The starting design was a 65-residue minibinder that sat with two helices and a loop against its target, the PTS glucose transporter subunit IIA from Actinomycetota. All structures and binding outcomes described here were computed predictions, not measurements.

Target sequence: MKSPLSGTVVPLEEVADEVFSERVMGDGVAVRPTGGKVLAPASGTIEKLFPGGHGVVIETPEGLQILVHVGLDTVQLKGDGFEVHAAEGETVGEGRLLVTVDLDRMAEFEVDLVSPVVVISGHRVEAIASGDVAAGDDLFEVR

Starting design: MSKKELKKLRKIIIKYQRIGMKSKNPEIREIGKQLGFALFSHDAEKAAKKAKKLIKKMEALLAAQ

In silico complex, binder last:
């Protein structure tokens, strides 16, 4: 799986939201973004796109379901600072721009931008990346 | 809904989400996933109503096993 964001890899255990840190949604990692582009981590169909742009689920042809959730509690922003470039039900290629995030606007809200990237289809994850990644770099493998 | 009621409901949703996401029953697992999505919905009242229906459905499925 490719990183949807440029930034610093953060272990899920360190995410300040129990839904992610306790792996209730599934296994994965998080990324603390340094860039505002959110790219498709794999080719597939957009199974879910939350109306505010703060979260997206891609389902691959193999049946993997990957949730990318931009920041914590960002649902409360109701789309402020997000620009959506894709639609629910759309088939997209890996690296397709899905969402643009205005990082300066997010800093004004003082939200935690750590962004979980989790597999919600019951598969396990082996982390490949640590430290800094660019969007499109290898992030983890799914087993 | 009040903040207190939403906080209590969130705890209940997470409880059932754990059960669902760990289940090998595909129908129960799908409910677990949908409960997770309710936590990320900005329409809190609509999400709460859907979550309560999902919880009742999961309880019925678990009781039937």
């Amino acid at each position: 799986m490719k990183s949807p964001l440029s930034g610093t890899v953060v272990p899920l255990e360190e995410v300040a939201d129990e839904v992610f840190s306790e792996r209730v949604m599934g296994d994965g990692v998080a990324v603390r973004p340094t860039g505002g582009k959110v790219l498709a981590p794999a080719s597939g169909t957009i199974e879910k796109l939350f109306p505010g742009g703060h979260g997206v689920v891609i389902e691959t042809p193999e049946g993997l379901q990957i949730l990318v959730h931009v920041g914590l509690d960002t649902v409360q922003l109701k789309g402020d600072g997000f620009e959506v470039h894709a639609a629910e039900g759309e088939t997209v290629g890996e690296g397709r721009l899905l969402v643009t995030v205005d990082l300066d606007r997010m800093a004004e809200f003082e939200v935690d931008l750590v962004s979980p990237v989790v597999v919600i289809s019951g598969h396990r994850v082996e982390a490949i990346a640590s430290g800094d990644v660019a969007a499109g770099d290898d992030l983890f493998e799914v087993r | 809904m009040s903040k207190k009621e939403l906080k209590k409901l969130r705890k209940i949703i997470i409880k059932y989400q754990r059960i669902g996401m760990k289940s090998k029953n595909p129908e129960i697992r799908e409910i677990g996933k949908q409960l997770g999505f309710a936590l990320f919905s900005h329409d809190a009242e609509k999400a709460a109503k859907k979550a309560k229906k999902l919880i009742k459905k999961m309880e019925a499925l678990l009781a039937a096993q």

On the binder's first helix, Arg10 and Arg18 formed salt bridges with target Asp17 and Glu22, respectively. Binder Ile14 lay against target Glu18 and Val19, Gln17 and Arg18 against target Val24, and Met21 against target Met25 and Ile120. On the second helix, Arg29 hydrogen-bonded to the backbone of target Ile120, while Lys33 paired with target Glu47 and also met Gln65 and Ile120. Binder Phe37 covered target Phe50, Val57 and Ile120, and binder Phe40 sat among target Phe20, Met25, Phe50 and His69. In the loop, His42 rested on target Pro51. This design was the first reference, meaning the best design so far, from which each variant was made and against which it was judged.

Introduced together, methionine in place of Ile14 and glutamate in place of Phe37 were a large setback for predicted binding. The variant could not be placed reliably on the target, so its contacts were unknown. A charge facing the hydrophobic patch under Phe37 was a plausible cause, but the two edits could not be separated.

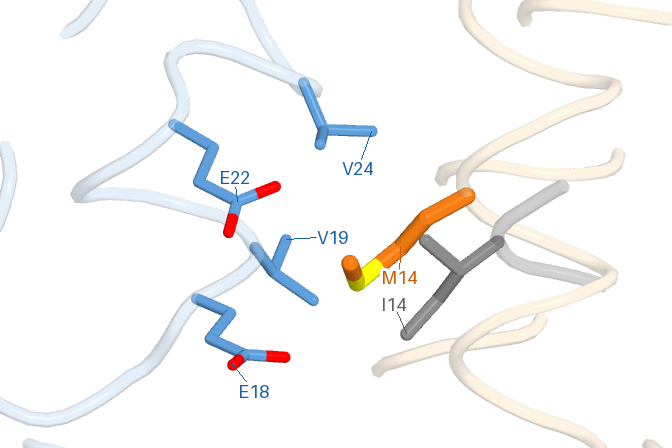
Methionine in place of Ile14 near target Glu18, Val19, Glu22 and Val24, with the old side chain gray, the new one orange and target residues blue. Throughout, dashed lines are the polar contacts of just the one model drawn; the text follows the consensus of the predictions, so the two can differ.

Relative to the reference, a variant with glutamate in place of Arg18 and tryptophan in place of Phe40 was predicted to bind about the same, and was not kept. Binder Glu18 stayed against target Val24 but lost the salt bridge to Glu22. Tryptophan preserved the phenylalanine's contacts and also reached target Leu67, so a loss and a gain may have cancelled.

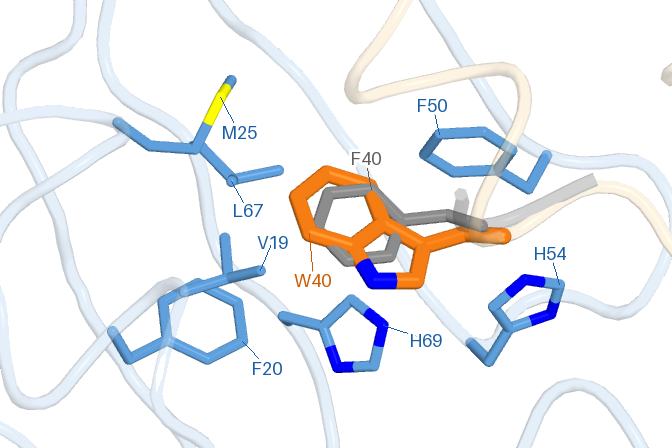
Tryptophan in place of Phe40, with target Phe20, Met25, Phe50, Leu67 and His69.

In the variant with methionine in place of Phe40, modelled recognition of the target was improved. Met40 kept the same neighbours and the backbone hydrogen bond to target His54 while adding Leu67, although binder His42 left target Pro51. A flexible nonpolar chain may have fitted this pocket more fully than the phenyl ring. This variant became the reference.

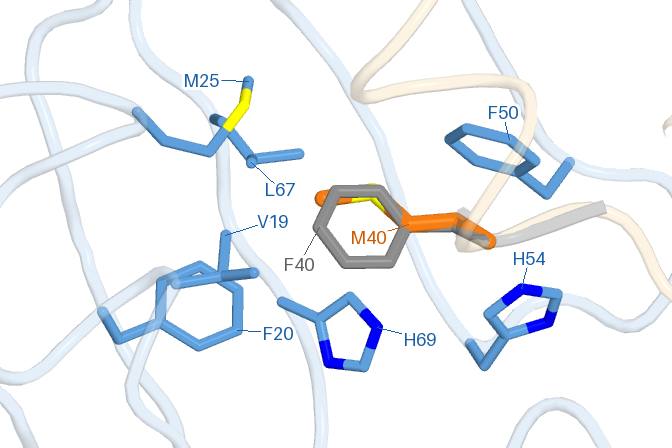
Methionine in place of Phe40, with target Phe20, Met25, Phe50, Leu67 and His69.

Leucine in place of Gln17 was an improvement for predicted binding. Glutamine had lain against target Val24, whereas leucine spanned both Val24 and Met25. Exchanging a polar amide for a hydrocarbon probably suited these nonpolar loop residues, and Leu17 was carried forward with Met40.

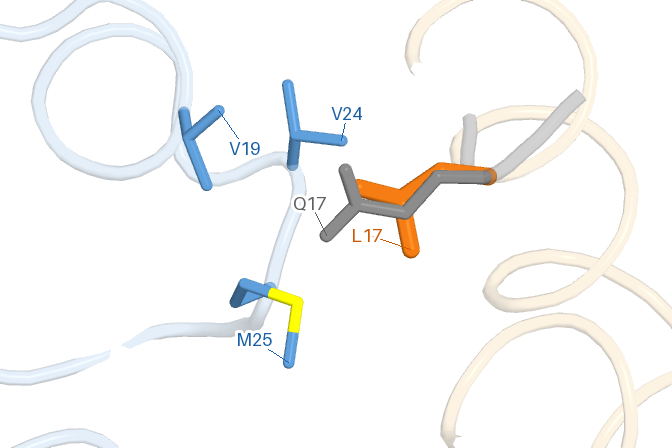
Leucine in place of Gln17, with target Val19, Val24 and Met25.

Compared with the reference, a design with glutamine in place of Arg29 and glutamate in place of Lys33 was expected to bind worse. Gln29 lost the hydrogen bond to the backbone of target Ile120, and Glu33 put a negative charge beside target Glu47, where there had been a salt bridge. Repulsion was a likely contributor, though neither edit was isolated here.

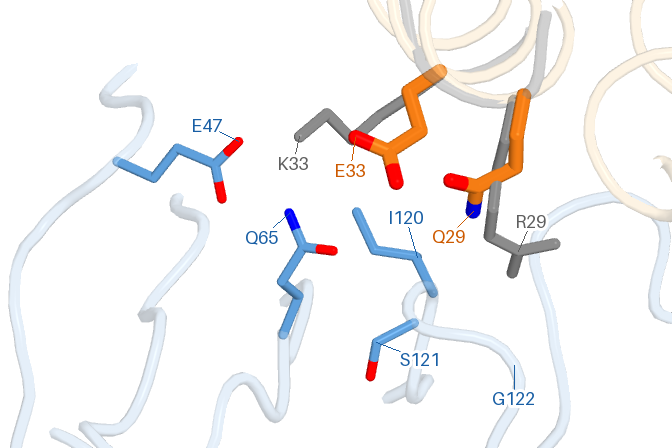
Glutamine in place of Arg29 and glutamate in place of Lys33, with target Glu47, Gln65 and Ile120.

With methionine in place of Arg29, computed recognition was about equal to that of the reference. Methionine gave up the hydrogen bond to target Ile120 and leaned on Ser121 instead. That bond therefore seemed replaceable, which pointed toward the charge reversal at position 33 as the trouble in the preceding variant. Arg29 was retained.

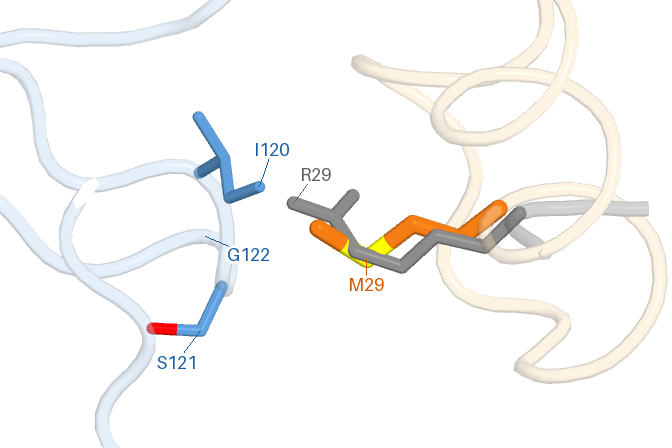
Methionine in place of Arg29, with target Ile120, Ser121 and Gly122.

Introduced alone, valine in place of Phe37 was a large setback for predicted binding. In the reference, the ring stretched across target Lys48, Phe50, Val57 and Ile120, but valine reached only Lys48 and Phe50. Nonpolar character was apparently insufficient without the size to cover the whole patch.

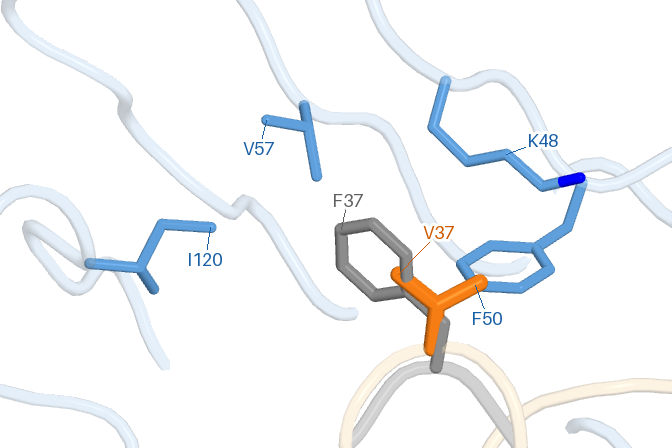
Valine in place of Phe37, with target Lys48, Phe50, Val57 and Ile120.

Relative to the reference, asparagine in place of Ile14 together with methionine in place of Leu39 gave weaker predicted binding. Asn14 did not hold the contacts with target Glu18 and Val19, and binder Arg10 lost its salt bridge to target Asp17. Position 39 only grazed target Val19 before and after, so the edit on the first helix was the likelier cause.

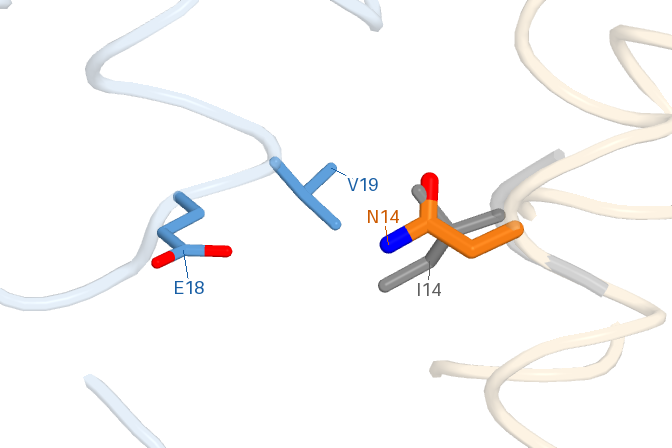
Asparagine in place of Ile14, with target Glu18 and Val19.

In the variant with glycine in place of Ile14 and tryptophan in place of Phe37, modelled recognition was far poorer. Tryptophan met the same target residues as phenylalanine. Glycine gave up target Glu18 and Val19, merely brushing Val24, and the binder's Arg10 salt bridge again disappeared. Having no side chain and favouring helices poorly, glycine may have loosened the first helix, although a cost from the larger ring could not be excluded.

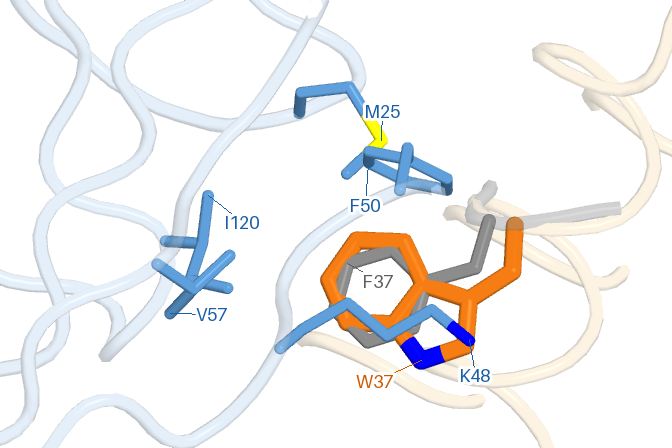
Tryptophan in place of Phe37, with target Met25, Lys48, Phe50, Val57 and Ile120.

On its own, glutamate in place of Phe37 set predicted binding back severely. Like valine, it kept target Lys48 and Phe50 but lost Val57 and Ile120, and it formed no salt bridge with the lysine. A carboxylate is costly to remove from water, and this largely nonpolar surface probably offered little in return.

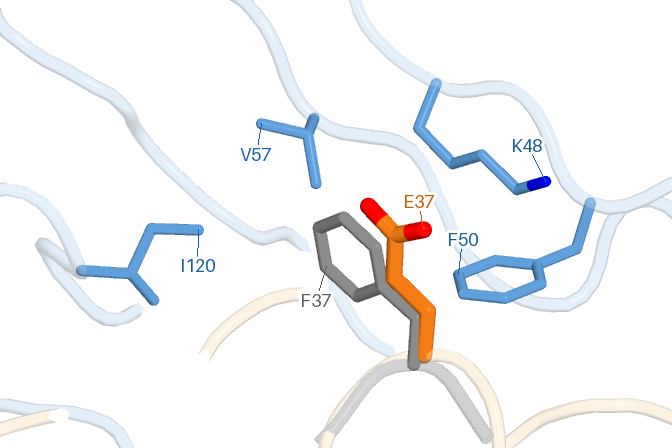
Glutamate in place of Phe37, with target Lys48, Phe50, Val57 and Ile120.

Against the reference, a variant with glutamate in place of Lys33 and histidine in place of Phe37 was predicted to bind far worse. Glu33 lost target Glu47 and Ile120 and scarcely reached Gln65, while the smaller, more polar histidine ring held only target Phe50. Binder Met21 also came away from target Met25. Both edits removed contacts, and either could have contributed.

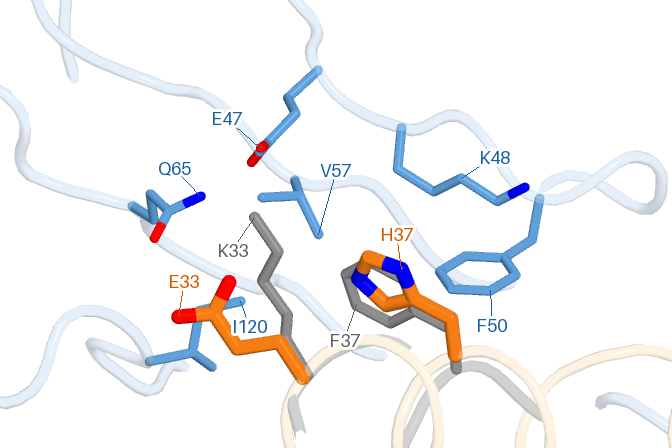
Glutamate in place of Lys33 and histidine in place of Phe37, with target Glu47, Phe50, Val57, Gln65 and Ile120.

With aspartate in place of Phe37 and asparagine in place of His42, computed recognition was much poorer than in the reference. The short, charged Asp37 did not reach target Val57 or Ile120, and binder Lys33 also lost Ile120. His42 had lain against target Val75 and Lys78 in the reference, whereas asparagine only skimmed them and Pro51. The incomplete cover at position 37 resembled that left by valine and glutamate, but the share of the loop edit was unknown.

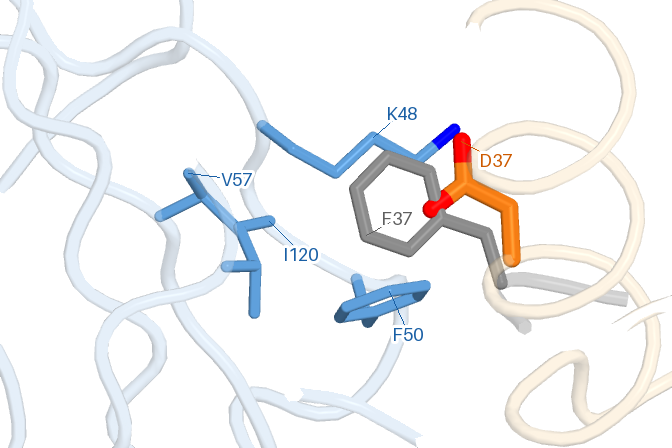
Aspartate in place of Phe37, with target Lys48, Phe50, Val57 and Ile120.

Introduced as a pair, glutamine in place of Lys22 and glutamate in place of His42 improved predicted binding. Position 22 had no lasting contact with the target in either form. Glu42 kept target Val75, no longer lay against Lys78, and gained a hydrogen bond to the backbone of Gly52. Carboxylates are good acceptors for backbone amides, so this bond was a plausible source of the gain, though an indirect effect of Gln22 remained possible. Both edits entered the reference.

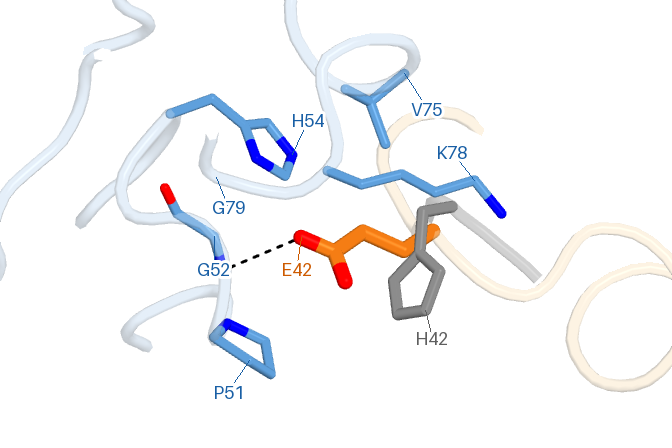
Glutamate in place of His42, with target Pro51, Gly52, Val75 and Lys78.

Relative to this reference, the variant with tryptophan in place of Met40 was expected to bind about equally well. Both side chains met target Phe20, Met25, Phe50, Leu67 and His69, and the backbone bond to His54 persisted. Reaching Leu67 may thus have mattered more than flexibility, which would fit a gain from tryptophan having earlier been masked by the loss of Arg18. Met40 stayed.

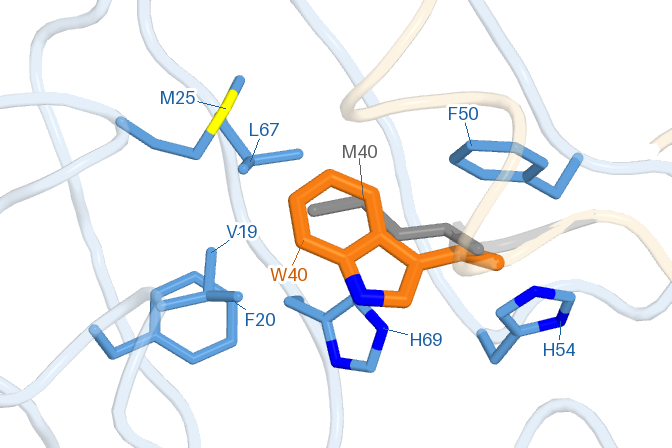
Tryptophan in place of Met40, with target Phe20, Met25, Phe50, Leu67 and His69.

In the variant with histidine in place of Arg10 and tryptophan in place of Phe37, modelled recognition was poorer. Histidine, shorter and mostly uncharged, lost the salt bridge to target Asp17 and found no stable partner, while tryptophan again preserved the phenylalanine's contacts. The missing ion pair was the visible explanation, but Trp37 was never tested alone and could not be assumed harmless.

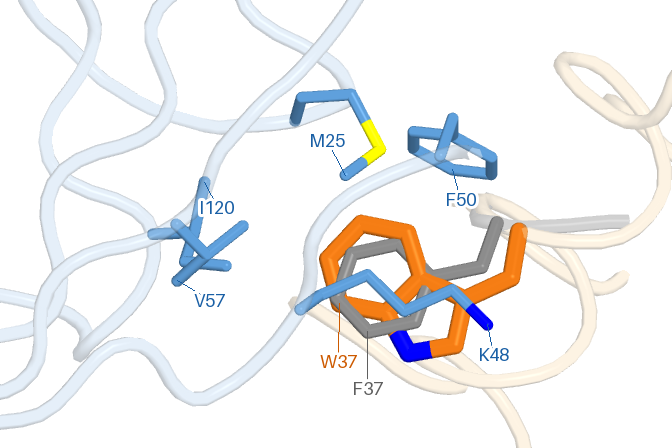
Tryptophan in place of Phe37, with target Met25, Lys48, Phe50, Val57 and Ile120.

Together, alanine in place of Leu17 and arginine in place of Met40 were a large setback for predicted binding. Alanine lost target Met25 and hardly reached Val24. Arg40 kept target Phe20, Phe50, His69 and the His54 bond and formed a salt bridge with Asp17, but gave up Met25 and Leu67. The new ion pair apparently could not make up for lost nonpolar contact at both positions.

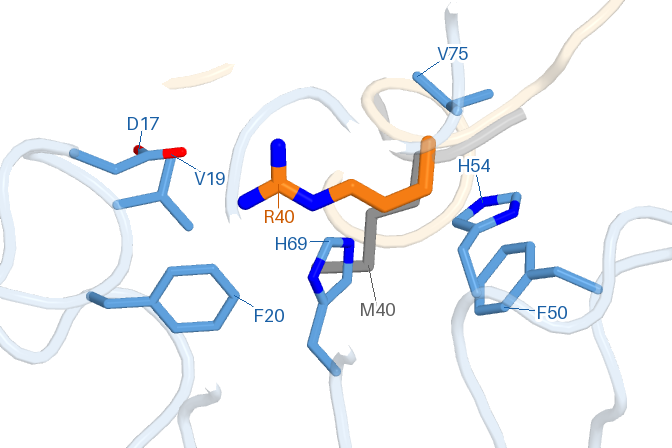
Arginine in place of Met40, with target Asp17, Phe20, Phe50, His54 and His69.

Compared with the reference, a design with valine in place of Met21 and tyrosine in place of Lys33 was predicted to bind far worse. Valine fell short of target Met25 and Ile120, and tyrosine traded the salt bridge with target Glu47 for a hydrogen bond to the Ile120 backbone. Binder Ser41 gained target Phe50, but Phe37 lost target Lys48 and Glu42 lost target Val75. These wider changes suggested a shifted fit that could not be assigned to either edit.

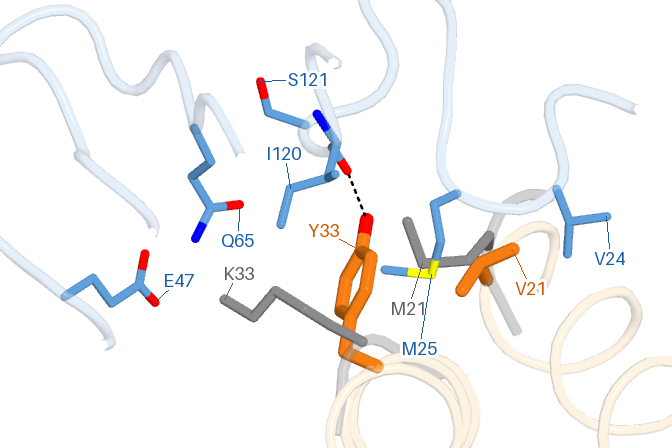
Valine in place of Met21 and tyrosine in place of Lys33, with target Val24, Met25, Glu47 and Ile120.

The best design carried leucine in place of Gln17, glutamine in place of Lys22, methionine in place of Phe40 and glutamate in place of His42. It was predicted to bind far better than the starting design, and its interface was modelled with confidence.

Final design: MSKKELKKLRKIIIKYLRIGMQSKNPEIREIGKQLGFALMSEDAEKAAKKAKKLIKKMEALLAAQ

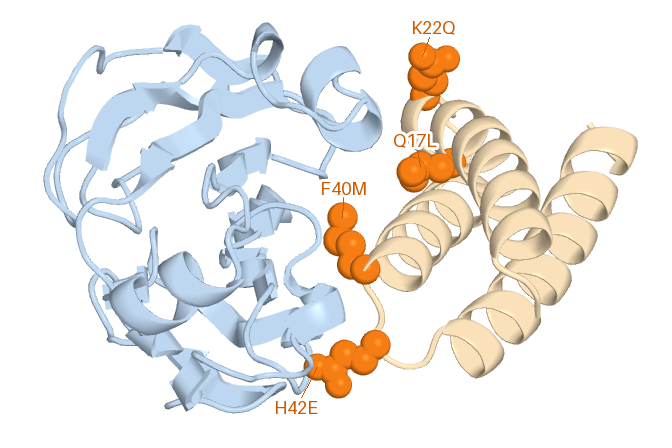
The whole final complex, with the target pale blue, the binder pale orange and the side chains that differ from the start as orange spheres.

Overall, the predictions favoured thorough nonpolar cover of the target surface around Met25, Phe50 and Ile120. At binder position 37 they favoured phenylalanine, which reached target Val57 and Ile120; every variant with a smaller or charged residue there fared far worse. Position 40 suited methionine or tryptophan, both of which extended to target Leu67, and position 17 suited leucine against target Val24 and Met25. Binder Ile14 and Met21 also appeared worth keeping, on the evidence of paired edits only.

Around this core, and again judging from paired edits, the predictions favoured binder Arg10 and Lys33 opposite target Asp17 and Glu47, possibly Arg18 opposite target Glu22, and Glu42 beside the backbone of target Gly52, accompanied by binder Gln22. Position 29 tolerated methionine. They argued against an acidic residue at 33 or 37, a small or polar residue at 14, and giving up nonpolar contact at 17, 21 or 40, even when a new salt bridge or hydrogen bond came with it.